User: How does this starting nanobody sit on its target, large ribosomal subunit protein bL17 from Sulfurihydrogenibium sp.?

Target: MRHRVKTKSFHRKKEQREALFINLAKSLILNGKVETTLPKAKALRSFVEKLVTLAKEDTIHSKRLVAQRLKDQKVAKKLYTEIAPLFKERNGGYTRIYKLENRRIGDGGEKALIEFVEYPS

Starting design: QLQLQESGPGLVKPSETLSLTCTVSGGSVSNDNYAWGWIRQPPGKGLEWIGHIIVGYGPRYNPSLENRVTISVDTSKNQFSLKLSSVTAADTAVYYCARIRRFRFSPGGPAYRGQGTLVTVSS

Predicted complex (target, then binder):
Amino acid sequence: MRHRVKTKSFHRKKEQREALFINLAKSLILNGKVETTLPKAKALRSFVEKLVTLAKEDTIHSKRLVAQRLKDQKVAKKLYTEIAPLFKERNGGYTRIYKLENRRIGDGGEKALIEFVEYPS
Amino acid sequence: QLQLQESGPGLVKPSETLSLTCTVSGGSVSNDNYAWGWIRQPPGKGLEWIGHIIVGYGPRYNPSLENRVTISVDTSKNQFSLKLSSVTAADTAVYYCARIRRFRFSPGGPAYRGQGTLVTVSS
Repeated sequence: MRHRVKTKSFHRKKEQREALFINLAKSLILNGKVETTLPKAKALRSFVEKLVTLAKEDTIHSKRLVAQRLKDQKVAKKLYTEIAPLFKERNGGYTRIYKLENRRIGDGGEKALIEFVEYPS
Repeated sequence: QLQLQESGPGLVKPSETLSLTCTVSGGSVSNDNYAWGWIRQPPGKGLEWIGHIIVGYGPRYNPSLENRVTISVDTSKNQFSLKLSSVTAADTAVYYCARIRRFRFSPGGPAYRGQGTLVTVSS
């Protein structure tokens, strides 16, 4: 009884955090940049750069994995057709992070901009 | 029309700090659709990106130089600057300031550059 309730509540919180994170990653792909907290920007860099590496592999399997991880076929298609080809000559370093110089009082967290180093015009 | 003008000493002694200023006219360093950066070309070599800054955000530096480089902006004077510490003869180069459209950074890529200034590191 207690374990079932805890497991469901923990699972729902995990799914909610993952969904919010995926939506943030999709915003980065769709817009080329996103503002967030510094810890989330660092996590996004790791997640998204792995997806770019996968998308650079011109295989059916890699394209399916990208779409699965983003939970969105349309956003995945933008990544492997428009974004990843810009990095054929580069291994890693596909994004960069800037700390926001002005922070709001009381927030407690550092803000940051993460963006692709190359992005379609 | 946008103009970028480098200024600073042309001769720097080894182990000292190279300091350059870029004065911007015909545009604003506060325009965050652009990054404001420094590029150099050592004698007989290709262009090397040093770093850039966007007002409101911190700078980004070439990893090979990041321990020695500081790029800053003075919005009241519409200027941005480069400081490179602990210079050696290897830092002798023509230094350019540049305006770079975001998402298109590359040394020698589509950037609006100043005329360049030679800085020699010599005893």

Expert: All structures and binding outcomes here are computed, not measured. Residues are numbered sequentially along each chain.

In the binder's CDR2, His52, Ile54, Tyr57 and Arg60 gather around target Tyr98. Tyr57 also touches target Leu100 and Leu113 and hydrogen-bonds to Glu35, while binder Gly58 forms a backbone hydrogen bond with target Lys99. In CDR3, Arg102 makes a salt bridge with target Glu115, Phe103 rests against target Gly32, Lys33, Glu115 and Tyr119, and Arg104 hydrogen-bonds to target Ser121. Each variant is compared with the baseline, the best binder so far.

User: What does Gly58Leu + Arg60Leu do?

Expert: It is predicted to boost binding greatly and becomes the baseline. Leu58 keeps the backbone bond and adds side-chain contact with target Lys99 and Glu101. Leu60 touches target Arg96 as well as Tyr98, and binder Tyr57 now reaches Lys99. Added packing and less positive charge near Arg96 may both help, though this variant cannot separate the edits.

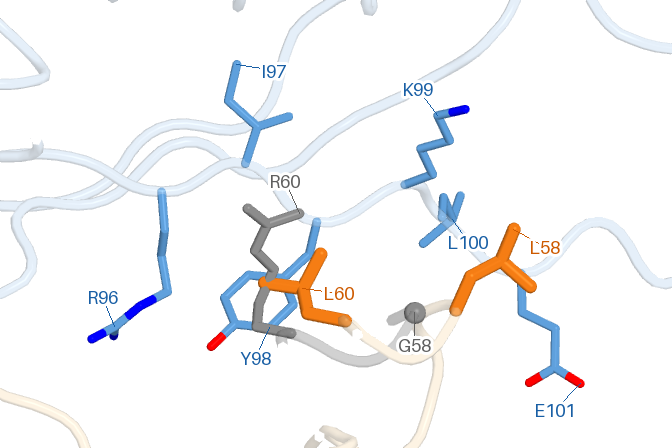
Gly58Leu + Arg60Leu beside target Arg96 through Glu101, with old side chains gray, new ones orange and target residues blue. The close-ups each come from a single predicted structure, whose polar contacts are dashed; the text follows the consensus of the predictions, so the two can differ.

User: And Tyr57Gln + Phe103Asn?

Expert: This pair is predicted to be strongly deleterious. The variant cannot be placed reliably, so its contacts are unknown. Replacing both rings with smaller polar groups probably sacrifices packing around target Tyr98 and Tyr119.

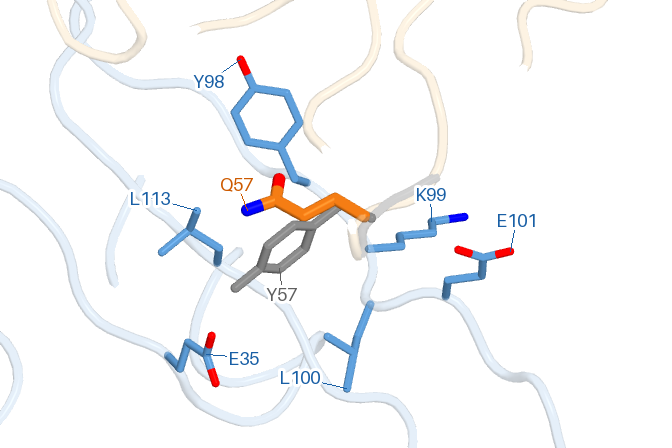
Tyr57Gln, overlaid on the earlier pose, with target Glu35, Tyr98, Leu100 and Leu113.

User: How does Leu58Gly + Arg104Ser fare?

Expert: It is predicted to diminish binding sharply, and no dependable pose emerges. In the baseline, Leu58 lies against target Lys99 and Glu101, whereas Arg104 only grazes target Tyr119 and Ser121. Lost leucine packing is a plausible cause, but either edit could contribute.

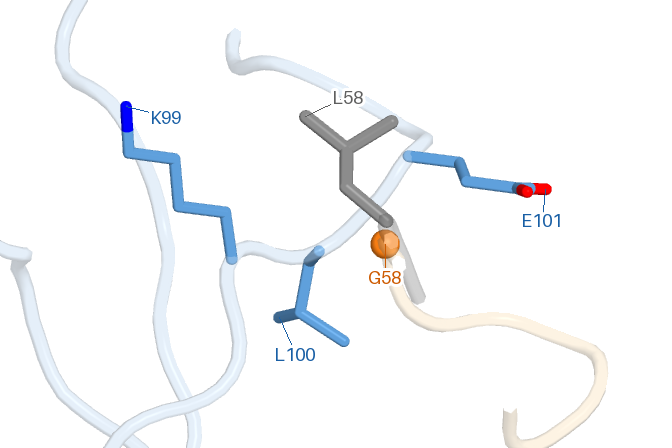
Leu58Gly with target Lys99, Leu100 and Glu101.

User: What about Leu58Ser?

Expert: The predicted effect is strongly deleterious. Serine retains the backbone bond to target Lys99 but loses the packing against Lys99 and Glu101. This suggests that the side chain's reach matters in its own right.

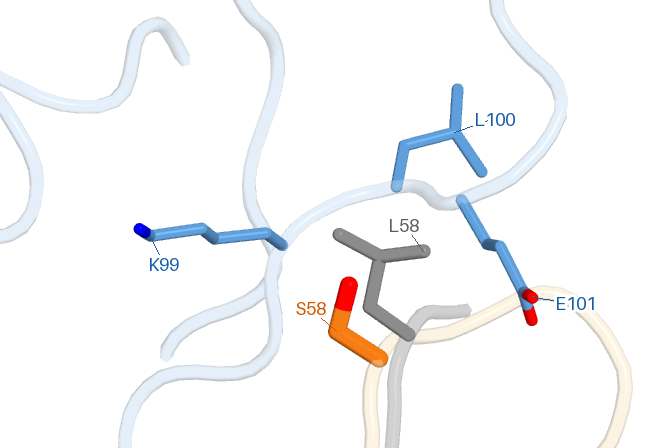
Leu58Ser with target Lys99, Leu100 and Glu101.

User: What happens with Ile54Val + Tyr57Lys?

Expert: Binding is predicted to diminish greatly, with no trustworthy placement to inspect. Both original residues touch target Tyr98, and Tyr57 also meets target Lys99, Leu100 and Leu113. Shortening one side chain while bringing a charge to this largely nonpolar patch may spoil the fit.

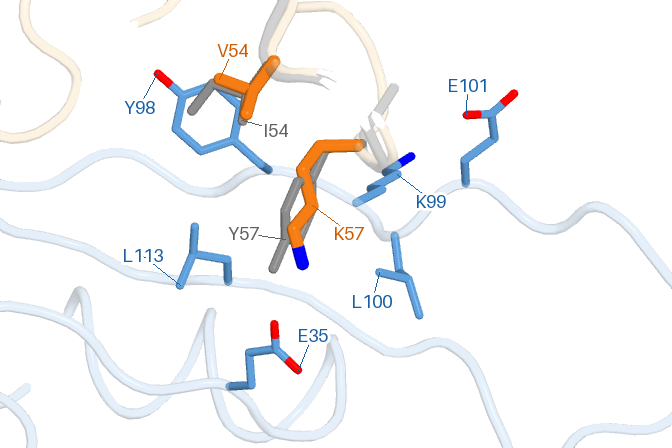
Ile54Val + Tyr57Lys, overlaid on the earlier pose, with target Tyr98, Lys99, Leu100 and Leu113.

User: And Arg104Gln?

Expert: This edit is predicted to be beneficial and is carried forward. Where arginine only brushes target Tyr119 and Ser121, glutamine forms a backbone-to-backbone hydrogen bond with target Val117. Its side chain may therefore help indirectly, by letting CDR3 settle against the target.

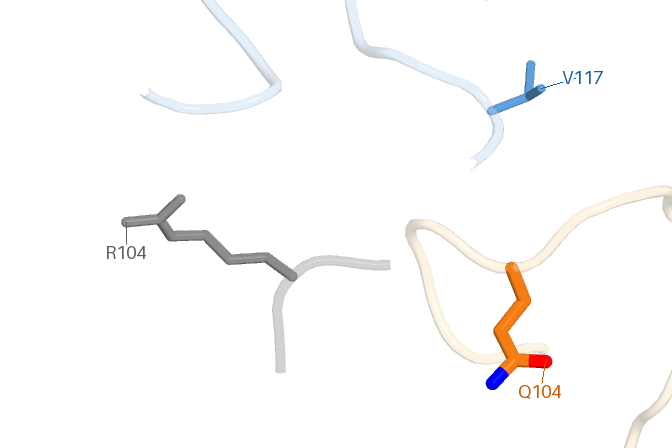
Arg104Gln with target Val117, the old binder overlaid on the new pose.

User: What does Phe105Met do?

Expert: It is predicted to boost binding and joins the baseline. Phenylalanine has only marginal contact with target Arg90, Val117 and Glu118. Methionine makes a backbone hydrogen bond with Val117, and binder Ser106 gains a hydrogen bond to Arg90. A slimmer, flexible side chain may allow the loop a closer approach.

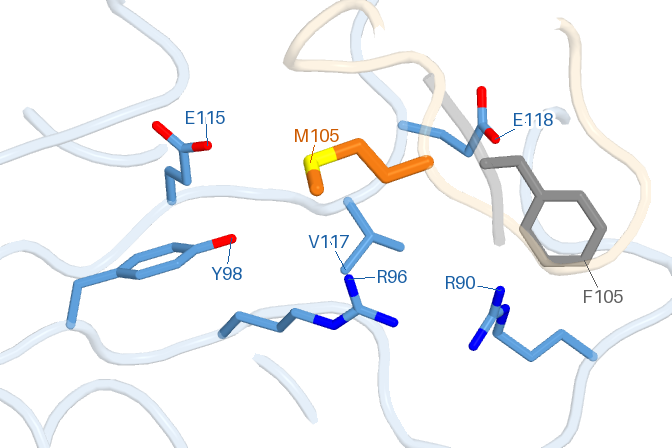
Phe105Met with target Arg90, Val117 and Glu118.

User: How about His52Tyr?

Expert: Tyrosine is predicted to be deleterious, so histidine stays. His52 touches target Arg96 and Tyr98 and hydrogen-bonds to the latter, while Tyr52 keeps only the Tyr98 packing. The larger ring probably cannot reproduce histidine's bonding geometry.

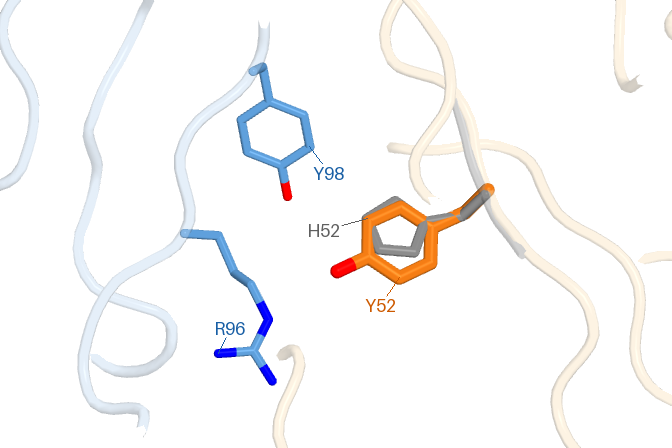
His52Tyr with target Arg96 and Tyr98.

User: And Asn31Asp?

Expert: The prediction is neutral, leaving the baseline unchanged. Neither residue at this CDR1 position makes lasting contact with the target, so the added charge presumably has little to act on.

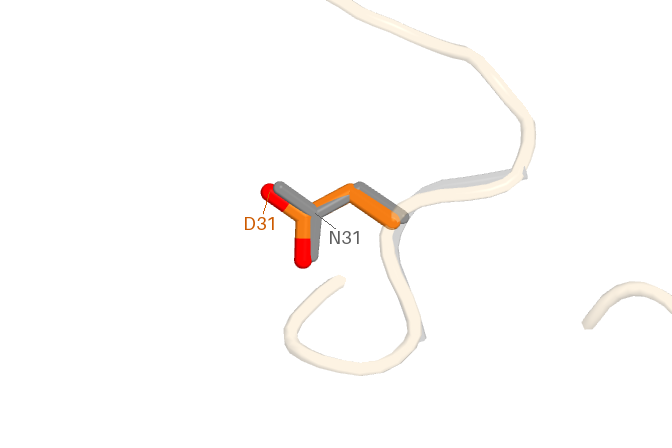
Asn31Asp in the binder, with no target residue close enough to draw.

User: What happens with Tyr57Leu?

Expert: It is predicted to be neutral, and the baseline keeps tyrosine. Leucine gives up the hydrogen bond to target Glu35 and contact with Glu35 and Lys99, yet still covers Tyr98, Leu100 and Leu113. Nonpolar coverage thus seems more important here than the ring or its hydroxyl.

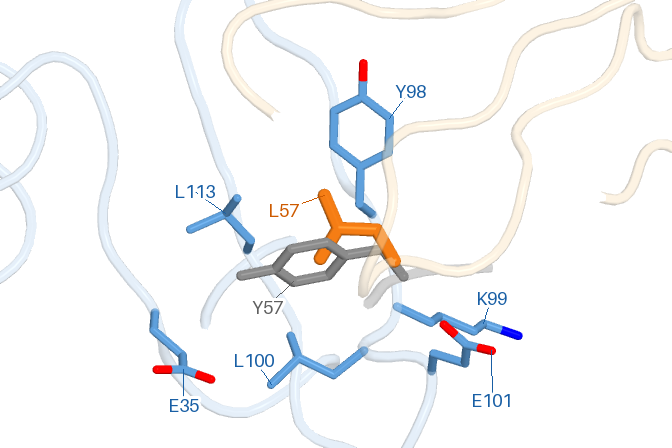
Tyr57Leu with target Glu35, Tyr98, Leu100 and Leu113.

User: How does Ser106Arg fare?

Expert: Predicted binding is about unchanged, so serine remains. Ser106 hydrogen-bonds to target Arg90 and Glu118. Arginine stays against Glu118 but trades those bonds for a salt bridge to it, apparently an even exchange.

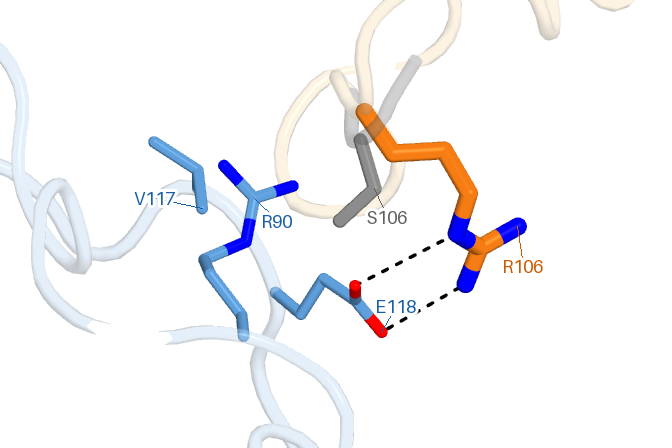
Ser106Arg with target Arg90, Val117 and Glu118.

User: What about Gln104Glu?

Expert: This is predicted to diminish binding and is not kept. The backbone bond to target Val117 survives, so the contacts do not explain the loss. Repulsion from nearby target Glu118 is one possibility.

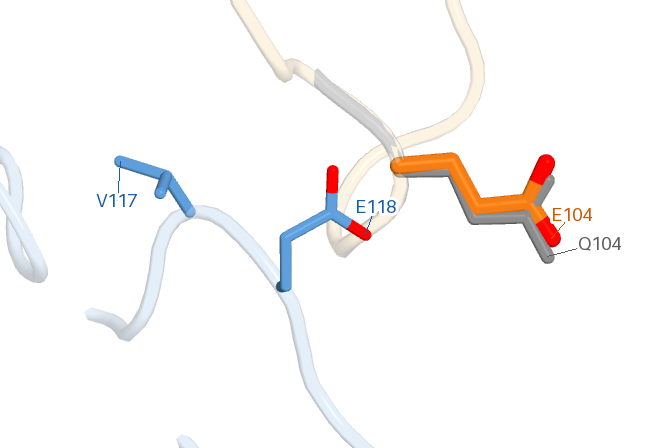
Gln104Glu with target Val117 and Glu118.

User: And Ile54Leu?

Expert: The swap is predicted to be neutral, and isoleucine stays. Both side chains lean on target Tyr98, which seems to accept either shape at this size.

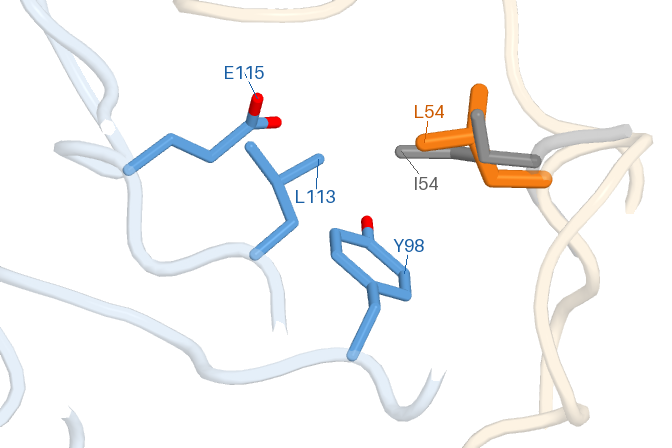
Ile54Leu with target Tyr98, Leu113 and Glu115.

User: What does Ile54Val + Phe103Ile do?

Expert: Together they are predicted to be strongly deleterious. Val54 still touches target Tyr98. Ile103 keeps contact with target Tyr119 but loses phenylalanine's backbone bond to it, along with the packing against Gly32, Lys33 and Glu115. Binder His52 and Leu60 also part from target Arg96, and binder Ser106 loses its bond to target Arg90. The contacts point toward position 103, although the valine may share responsibility.

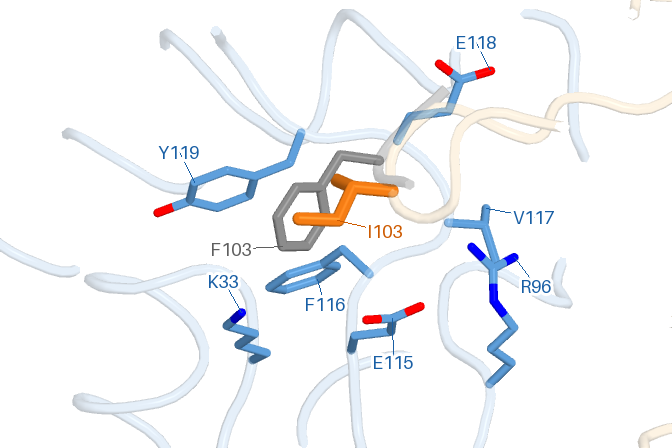
Phe103Ile with target Lys33, Arg96, Glu115 and Tyr119.

User: How about Phe103Asp?

Expert: It is predicted to diminish binding greatly. Aspartate holds no stable contact where phenylalanine spans target Gly32, Lys33, Glu115 and Tyr119. The pose shifts, separating binder His52 and Leu60 from target Arg96, and binder Tyr57 from target Lys99. The ring appears to steady the whole interface, a role that a small acid near Glu115 is unlikely to fill.

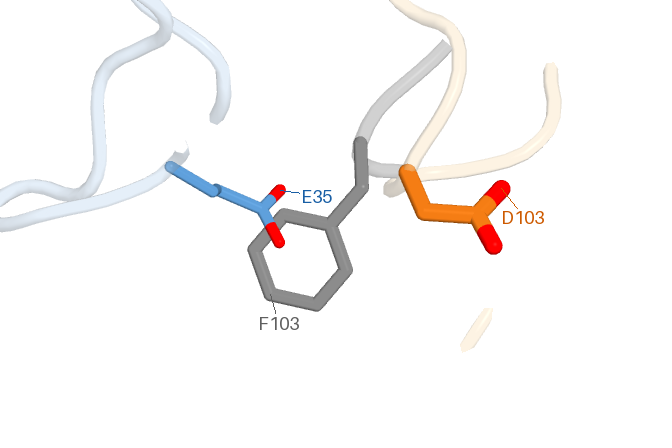
Phe103Asp with target Glu35, the old binder overlaid on the new pose.

User: And Leu58Arg?

Expert: Arginine is predicted to be neutral, so leucine is retained. It preserves the backbone bond and packing with target Lys99, loses contact with Glu101 and gains a salt bridge to Glu110, at the price of a like charge beside Lys99. Its long hydrocarbon stem may substitute for leucine in a way serine cannot.

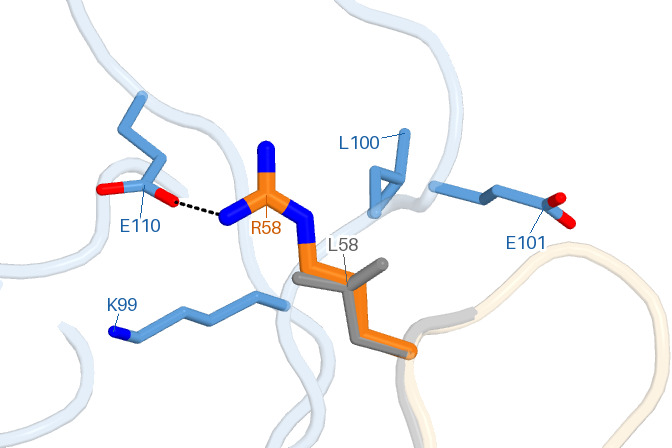
Leu58Arg with target Lys99, Glu101 and Glu110.

User: Which design is best overall?

Expert: The one carrying Gly58Leu + Arg60Leu + Arg104Gln + Phe105Met. These edits are predicted to boost binding greatly over the start, and the interface is modelled with confidence.

Final design: QLQLQESGPGLVKPSETLSLTCTVSGGSVSNDNYAWGWIRQPPGKGLEWIGHIIVGYLPLYNPSLENRVTISVDTSKNQFSLKLSSVTAADTAVYYCARIRRFQMSPGGPAYRGQGTLVTVSS

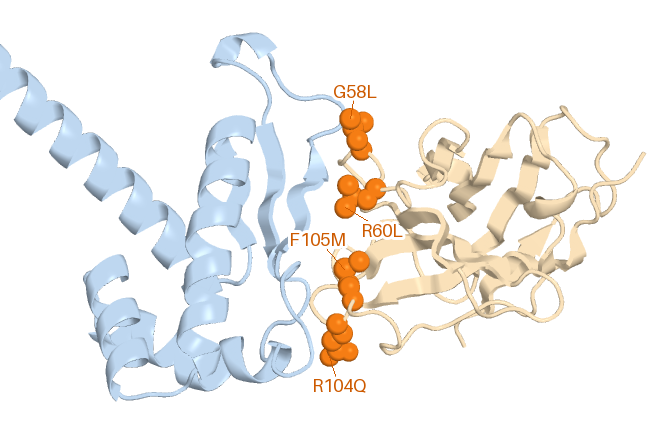
The final complex, with the target pale blue, the binder pale orange and side chains that differ from the start as orange spheres.

User: What does this target want from a binder?

Expert: The predictions favor nonpolar packing at two patches, supported by backbone hydrogen bonds. Around target Tyr98, they favor a CDR2 with histidine at 52, isoleucine or leucine at 54, tyrosine or leucine at 57, and a side chain at 58 long enough to lie against target Lys99. Leucine at 60 fits too, though its own contribution is never isolated.

In CDR3, they favor phenylalanine at 103, against target Lys33, Glu115 and Tyr119. Glutamine at 104 and methionine at 105 appear to help the backbone pair with target Val117, while serine or arginine at 106 can engage target Glu118.

They disfavor serine at 58, tyrosine at 52, and aspartate at 103 or glutamate at 104. Paired edits that strip nonpolar bulk from 57, 58 or 103 are also predicted to be very costly.